Engineer: An arginine, flanked by another arginine and a leucine, offers its long, charged side chain from a helix of our target, the large ribosomal subunit protein bL17 from unclassified Elusimicrobiota.

The target reads: MKNVKNRKIGRETQHRFSTLRSLSTALIENESIKTTLPKAKELVKYASKIITKAKKGGLANRRLVLRDIKSSLAISKLFGPLSERFKDRPGGYTRIYKLGRRVSDGSEMAIVKLVE

The starting binder, an 88-residue minibinder, reads: DENEEFKQFLLSSMKIFIDLFEEFGNEEKSDLAFELEDRMKELQERLESEEPDEETLREIYEEMNKINKEFIELVDEEDEEEEEEEEQ

Here is the predicted structure of the unmutated complex.
């Protein structure tokens, strides 16, 4: 059976992954980021996977992280101080703080922070 | 001292990337990865050789980012060619 390469990325899907990658990069760089609550929940899952891979180390895990994180600062933090900070923590590297609804459009807002 | 903290951050980051470049170069037989490693080591020596001021630290940081960008592009290119969505 021949596998045909699908455009696995439509315009909306590509935009959503690009947004999630950008949010993750900003979270790692600044250790705090403000976004909508739905994006915050997705970000927590996504960032947790990235941080766990960075902690494991080795070329294979580091290559997987580099697929998603392209900022030199974020990469340095992930493979260095964040891996050390979280080395004894099995998960739960982030916390969501709900901010209530934004006046302009009623979106429920949140801040995501790295713990510690 | 903020400059000393930033210097130590840069040194730590450079060690991480040097190890990564060497490992990648060995695994993938990549001359470009070894060239990036050499450039990062030269930059590391520059950082260690004096007490750099804030402007010099910023210049070194930007050069490190440039080297890392080239490496990330190398990794992305090889991942697309070797491991993933192209079925034979």
């Amino acid at each position: 059976m021949k596998n045909v390469k699908n455009r696995k990325i439509g315009r909306e899907t590509q935009h959503r992954f690009s947004t999630l990658r950008s949010l993750s990069t900003a979270l790692i760089e600044n250790e705090s980021i403000k976004t909508t609550l739905p994006k915050a929940k997705e970000l927590v899952k996504y960032a947790s996977k990235i941080i766990t891979k960075a902690k494991k180390g080795g070329l294979a895990n580091r290559r997987l992280v580099l697929r998603d994180i392209k900022s030199s600062l974020a990469i340095s933090k992930l493979f260095g101080p964040l891996s050390e900070r979280f080395k004894d923590r099995p998960g739960g590297y982030t916390r969501i703080y709900k901010l209530g609804r934004r006046v302009s459009d009623g979106s429920e807002m949140a801040i995501v922070k790295l713990v510690e | 001292d903020e400059n000393e903290e930033f210097k130590q951050f840069l040194l730590s980051s450079m060690k991480i990337f040097i190890d990564l470049f060497e490992e990648f170069g060995n695994e993938e037989k990549s001359d470009l990865a070894f060239e990036l490693e050499d450039r990062m080591k030269e930059l590391q020596e520059r950082l260690e050789s004096e007490e750099p001021d804030e402007e010099t630290l910023r210049e070194i940081y930007e050069e490190m980012n440039k080297i890392n960008k080239e490496f990330i592009e190398l990794v992305d290119e090889e991942d697309e060619e070797e491991e993933e969505e192209e079925e034979q």

How do they meet?

Analyst: All structures and binding effects here come from computation, not measurement. That arginine is target Arg63, in a site mixing positive charges with hydrophobic residues such as Leu59, Ile75 and Phe79. The binder's first helix supplies much of the hydrophobic packing, while its third adds hydrogen bonds and salt bridges. Each candidate carries substitutions in the parent, the best binder so far.

Engineer: How do F24R and Y61F together alter recognition of the target?

Analyst: Predicted recognition worsens. In the parent, binder Phe24 on the first helix rests against target Leu59 and Arg63, while binder Tyr61 on the third grazes target Leu73. The candidate has no reliable pose. Placing an arginine beside Arg63 may cause repulsion, but the substitutions cannot be judged separately. Neither is kept.

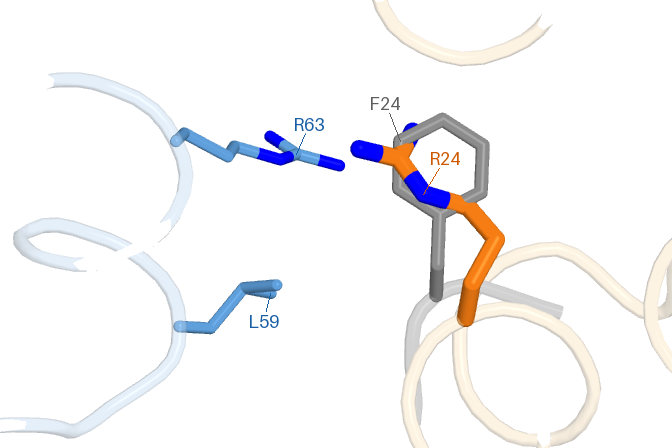
F24R beside target Leu59 and Arg63, with the old side chain gray, the new one orange and target residues blue. In every panel, a dashed line is a polar contact in that particular model; the text goes by what most predictions agree on, which may be fewer bonds.

Engineer: Evaluate the effect of I16V on affinity.

Analyst: There is no discernible effect on predicted affinity. Valine is a carbon shorter but still meets target Phe79 from the first helix, and binder Asp19 gains a salt bridge to target Arg62. The parent stays.

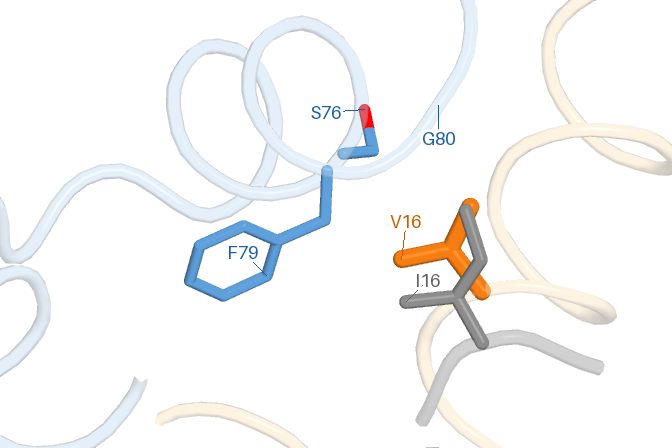
I16V with target Ser76, Phe79 and Gly80.

Engineer: Does I72F confer improved recognition?

Analyst: Yes, predicted recognition improves greatly. From the third helix, binder Ile72 touches target Lys70 and Ile75; phenylalanine keeps both and reaches Leu66 and Ser71. Binder Phe71 also gains packing on target Leu66, and binder Ile16 on target Ser76. The broad ring seems to fill space that isoleucine leaves open. This becomes the parent.

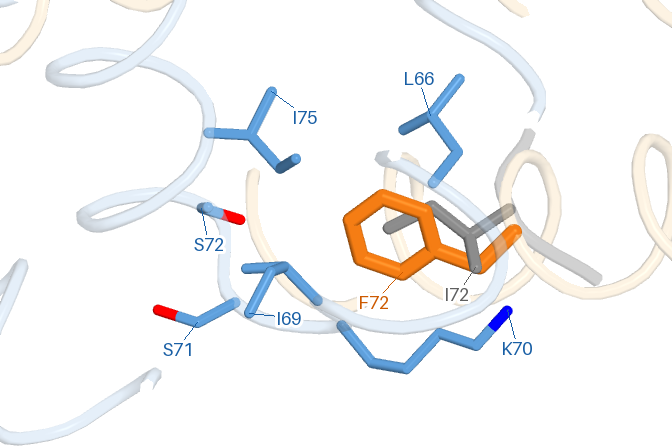
I72F among target Leu66, Lys70, Ser71 and Ile75.

Engineer: Where does I16S stand relative to the parent?

Analyst: Far behind in predicted binding. Binder Ile16 lies against target Ser76 and Phe79, whereas serine only brushes target Arg62, and the pose shifts. A small polar group is probably a poor cover for the Phe79 ring. Isoleucine stays.

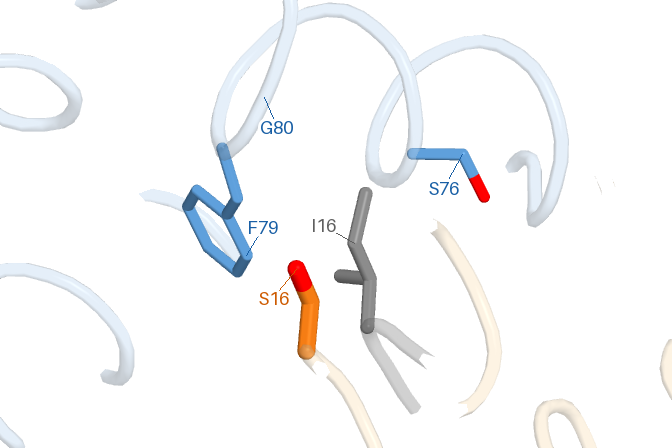
I16S near target Ser76 and Phe79.

Engineer: What do D19G and E78S do to recognition?

Analyst: Modelled recognition improves. Binder position 19, on the first helix, has no lasting target contact either way. On the third, binder Glu78 scarcely reaches target Arg63, but the shorter serine hydrogen-bonds to it. That bond may explain the gain, though neither substitution is isolated. Both carry forward.

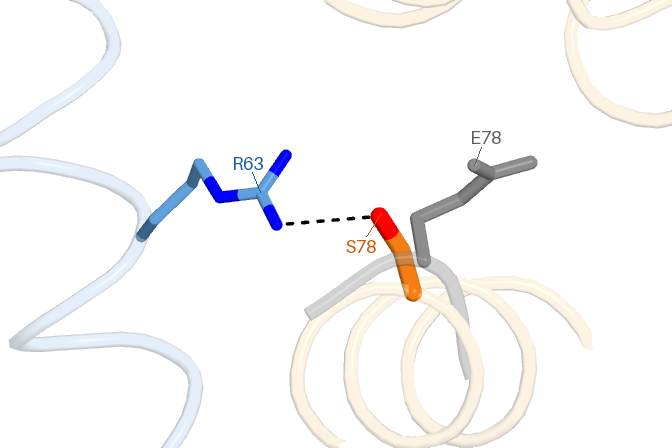
E78S beside target Arg63.

Engineer: Evaluate I18L, F24I, V75N and D79L together.

Analyst: Predicted affinity increases. Binder position 18 stays off the target. Binder Ile24 packs against target Leu59 and Arg63, which Phe24 only skims in this parent. On the third helix, binder Asn75 keeps valine's contact with target Leu66 and adds hydrogen bonds to the side chain and backbone of Arg63. Binder Leu79 gives up aspartate's salt bridges to target Arg63 and Arg67 and packs against both; arginine's carbon stem can accept a hydrophobic partner. Binder Glu83 picks up a salt bridge to Arg67. Credit belongs to the set, which enters the parent.

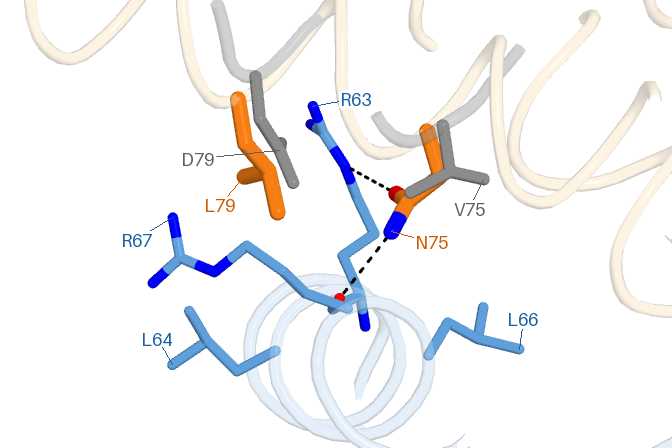
D79L and V75N with target Arg63, Leu66 and Arg67.

Engineer: Does E45D improve recognition?

Analyst: No, predicted recognition is unaffected. Binder position 45 is on the second helix, and neither acid holds a contact with the target. The parent is unchanged.

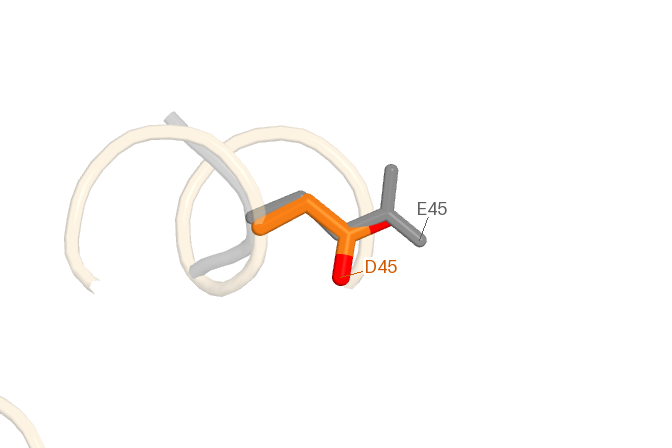
E45D, with no target residue close enough to be drawn.

Engineer: Where does I16V stand against the present parent?

Analyst: Far behind, by prediction. Binder Ile16 contacts target Ser76 and Phe79, and with valine no dependable pose emerges. The same substitution is neutral in the starting binder, so tolerance evidently depends on the surrounding sequence, perhaps because this interface relies more on isoleucine's reach. It is dropped.

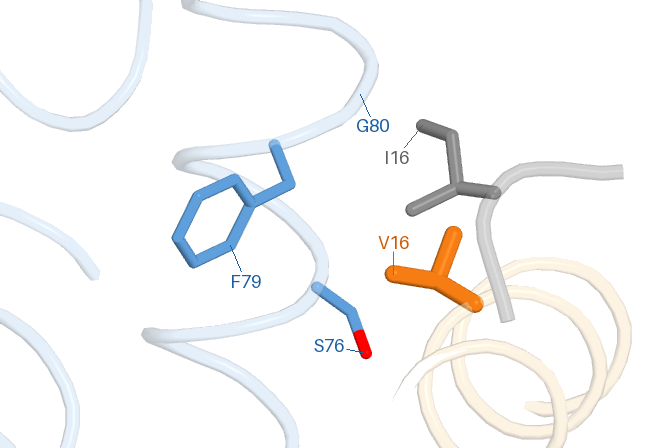
I16V facing target Ser76 and Phe79.

Engineer: How do I16Y, F17H, I24Q and L79Y alter recognition?

Analyst: Predicted recognition worsens sharply. In the parent, binder Ile16 covers target Phe79, binder Phe17 meets target Ser72 and Ile75, and binder Ile24 and Leu79 lean on target Arg63. All become more polar or bulkier, which plausibly spoils the packing, but the pose is too uncertain to assign blame. None is kept.

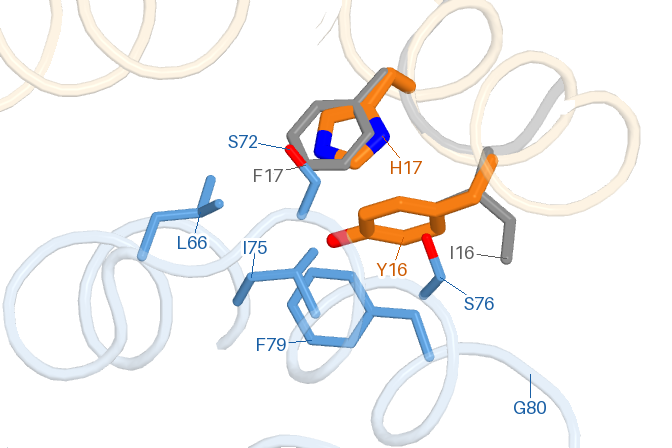
I16Y and F17H, laid onto the parent's pose, near target Ser72, Ile75, Ser76 and Phe79.

Engineer: Evaluate E28Y, F71I, N75D and D76Y for affinity.

Analyst: Expected affinity falls steeply, and no trustworthy pose remains. The substitutions remove the acids that pair binder Glu28 with target Arg63 and binder Asp76 with target Lys70. They also replace the binder's Phe71 ring on target Leu66, and its Asn75 amide, which can donate a hydrogen bond to backbone as aspartate cannot. Any of these could matter. The parent stays.

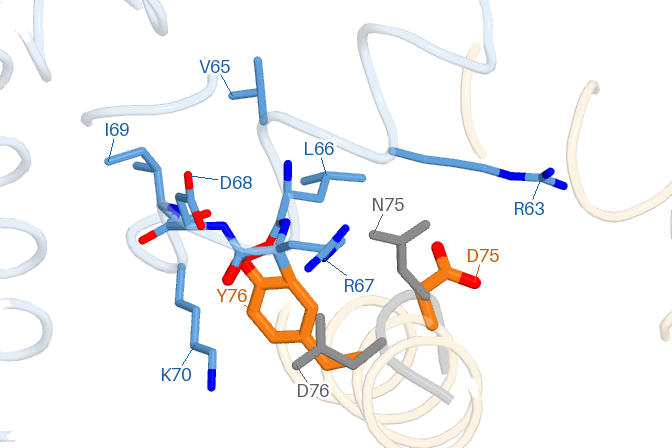
D76Y and N75D near target Arg63, Leu66, Arg67 and Lys70.

Engineer: Does K69Q give better recognition?

Analyst: No, it is predicted to be much worse. Binder Lys69, on the third helix, has no stable target contact; glutamine just grazes target Lys70, and binder Ile24 loses target Leu59. These small changes do not explain so large a drop. Lysine stays.

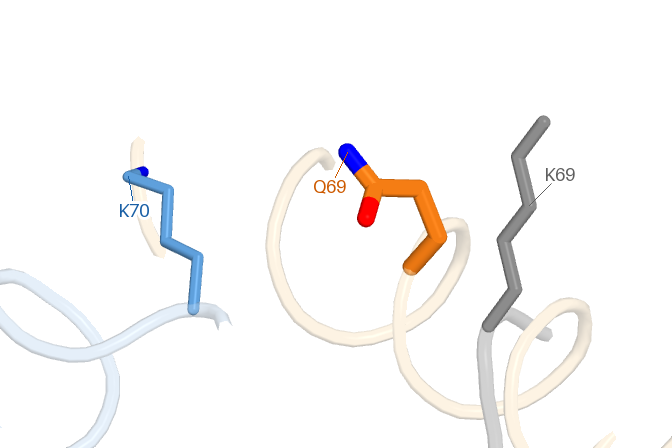
K69Q near target Lys70.

Engineer: Where does F71L stand relative to the parent?

Analyst: Far behind in modelled binding. Binder Phe71 rests on target Leu66, and the leucine candidate has no reliable pose. Hydrophobicity alone seems insufficient; the ring's size or shape may be needed. Phenylalanine stays.

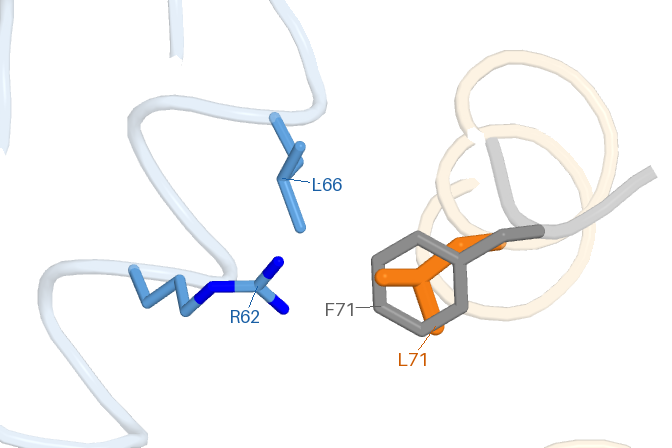
F71L with target Arg62 and Leu66.

Engineer: How do F9Y, N75W, D76E and E83Y change recognition?

Analyst: Predicted recognition is far poorer. In the parent, binder Phe9 touches target Leu73, binder Asn75 hydrogen-bonds to target Arg63, and binder Asp76 and Glu83 pair with target Lys70 and Arg67 respectively. Tryptophan may crowd the site, and tyrosine cannot replace a salt bridge, but without a credible pose the cause is unresolved. All are dropped.

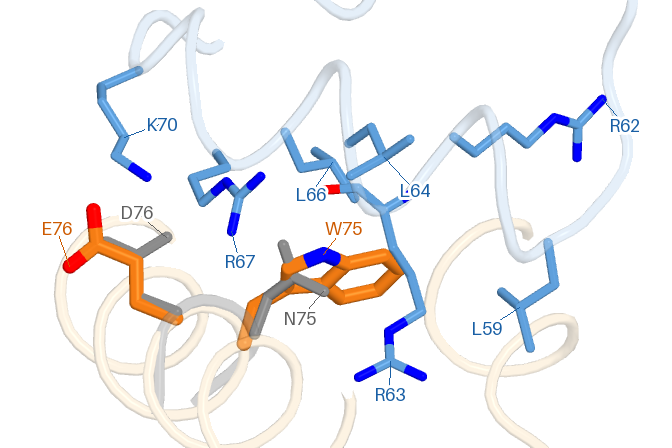
N75W and D76E, laid onto the parent's pose, near target Arg63, Leu66, Arg67 and Lys70.

Engineer: Evaluate the effect of E23P with E87N.

Analyst: Computed affinity decreases. Binder Glu23 forms a salt bridge with target Arg62, while proline makes no lasting contact. Binder Leu20 loses target Leu66, and binder Ile24 and Glu27 lose target Leu59, consistent with proline disturbing the first helix. Binder position 87, in a loop, stays clear of the target, so proline is the likelier cause, though not isolated. Neither is kept.

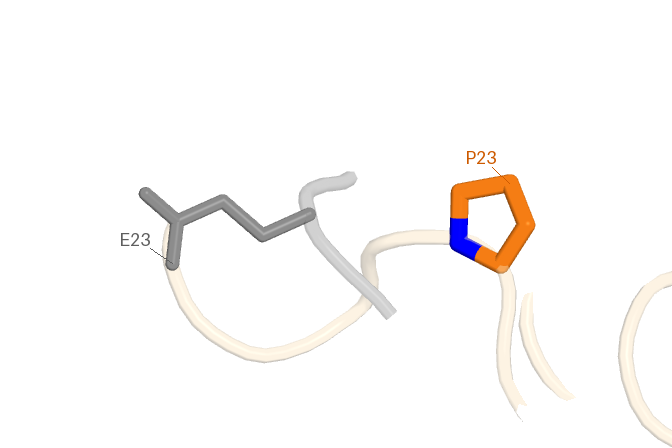
E23P, with the old binder laid onto the new pose and no target residue close enough to be drawn.

Engineer: Does N75F confer improved recognition?

Analyst: No, predicted recognition worsens. Binder Phe75 packs against target Arg63, Leu66 and Arg67 but lacks asparagine's hydrogen bonds to Arg63. Binder Ile24, Ser78 and Leu79 lose that arginine too. The extra bulk apparently cannot repay the disrupted network, so asparagine stays.

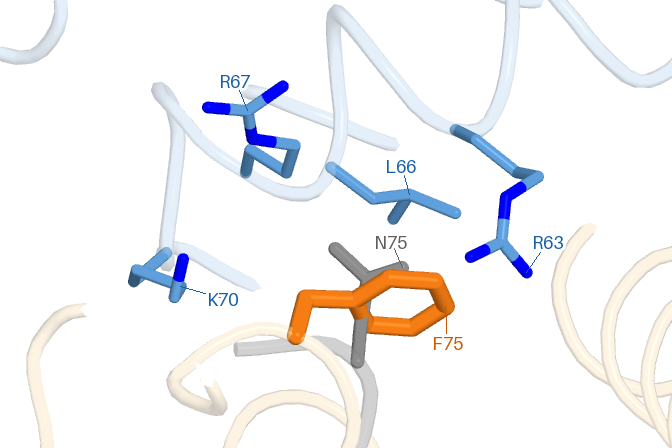
N75F near target Arg63, Leu66 and Arg67, with the old binder laid onto the new pose.

Engineer: Where does the candidate with D76F and E82N stand?

Analyst: Far behind the parent in predicted binding. Binder Phe76 trades a salt bridge to target Lys70 for packing on Leu66, Arg67 and Lys70. Further along the third helix, binder Asn82 loses glutamate's salt bridge to target Arg63. The pose shifts, and the hydrogen bonds from binder Asn75 to Arg63 disappear. Losing acids opposite this basic surface is a plausible cause. Neither substitution is kept.

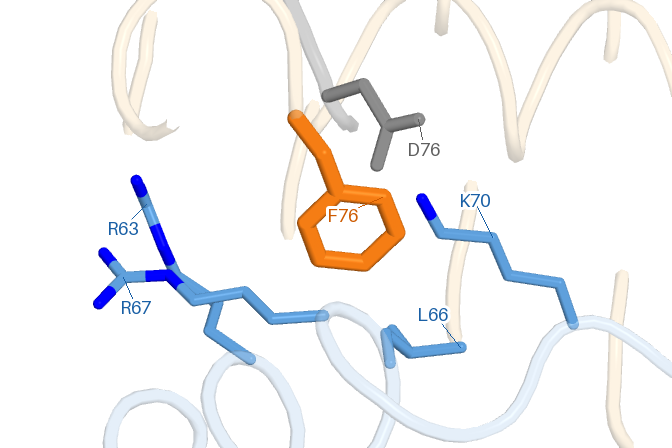
D76F with target Leu66, Arg67 and Lys70.

Engineer: How do N75Y and S78Q alter recognition?

Analyst: Modelled recognition worsens greatly. Binder Tyr75 keeps a hydrogen bond to the backbone of target Arg63 and adds packing on Arg67, but loses the bond to Arg63's side chain, as does binder Gln78. Binder Glu28 and Leu79 also let go of Arg63, although binder Glu27 gains a salt bridge to it. The larger pair seems to fit this arginine poorly. The parent stays.

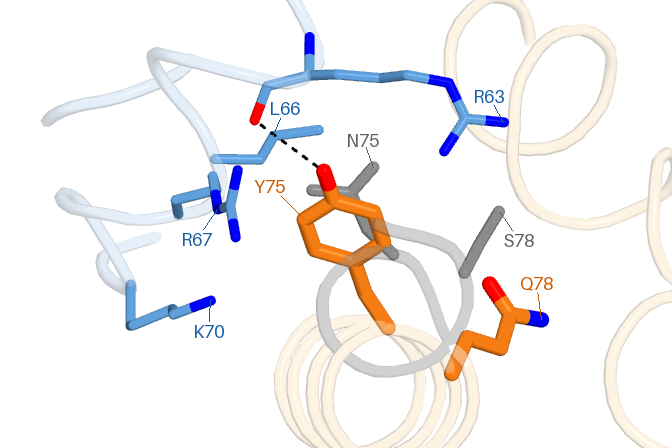
N75Y and S78Q near target Arg63, Leu66 and Arg67.

Engineer: Evaluate the effect of F17N on affinity.

Analyst: Predicted affinity drops sharply. Binder Phe17 lies against target Ser72 and Ile75, while asparagine holds no contact, and binder Leu20 loses target Leu66. The small amide probably leaves this hydrophobic surface uncovered. Phenylalanine stays.

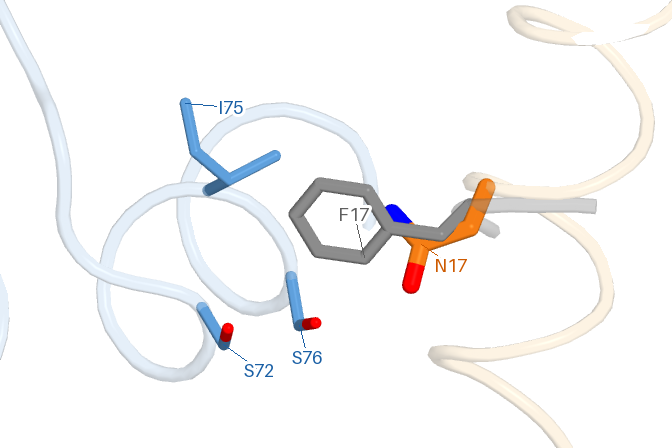
F17N near target Ser72, Ile75 and Ser76.

Engineer: Do N75V and L79D improve recognition?

Analyst: No, predicted recognition worsens. Both restore starting residues. Binder Val75 touches only target Leu66, losing the hydrogen bonds to target Arg63. Binder Asp79 regains a salt bridge to that arginine, but binder Ser78 and Glu82 lose their bonds to it. This supports Asn75 and Leu79 as a pair, and both stay.

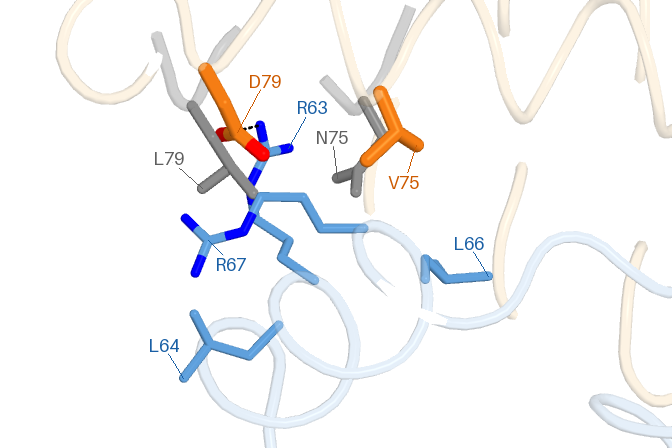
N75V and L79D with target Arg63, Leu66 and Arg67.

Engineer: Which design is best overall?

Analyst: The one carrying I18L, D19G, F24I, I72F, V75N, E78S and D79L. It is predicted to bind far better than the start, with a confidently modelled interface.

Its sequence is: DENEEFKQFLLSSMKIFLGLFEEIGNEEKSDLAFELEDRMKELQERLESEEPDEETLREIYEEMNKINKEFFELNDESLEEEEEEEEQ

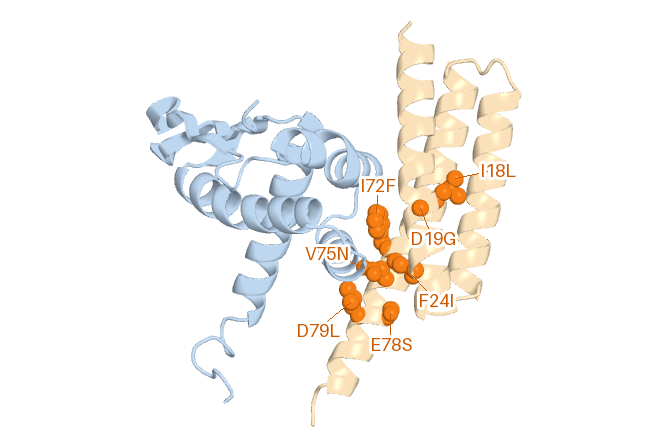
The final complex, with the target pale blue, the binder pale orange and side chains that differ from the start as orange spheres.

Engineer: What does this target want from a binder?

Analyst: The predictions favor hydrophobic packing beside a polar network on target Arg63. On the binder's first helix, they favor Ile16 against target Phe79, Phe17 against target Ile75, and the retained Leu20 and Ile24 toward target Leu66 and Leu59. On the third, they favor phenylalanines at 71 and 72, both meeting target Leu66.

Around target Arg63, the preferred binder combination is compact hydrogen-bonding residues, Asn75 and Ser78, with Leu79 for packing. Binder acids complete the interface: Glu23 for target Arg62, Glu28 and Glu82 for Arg63, Asp76 for Lys70 and Glu83 for Arg67, though none is tested alone.

The predictions argue against shrinking binder positions 16, 17 or 71, putting aromatic bulk at 75, and probably placing proline in the first helix or trading those acids for neutral residues. They also favor keeping binder Lys69, for reasons the contacts do not reveal.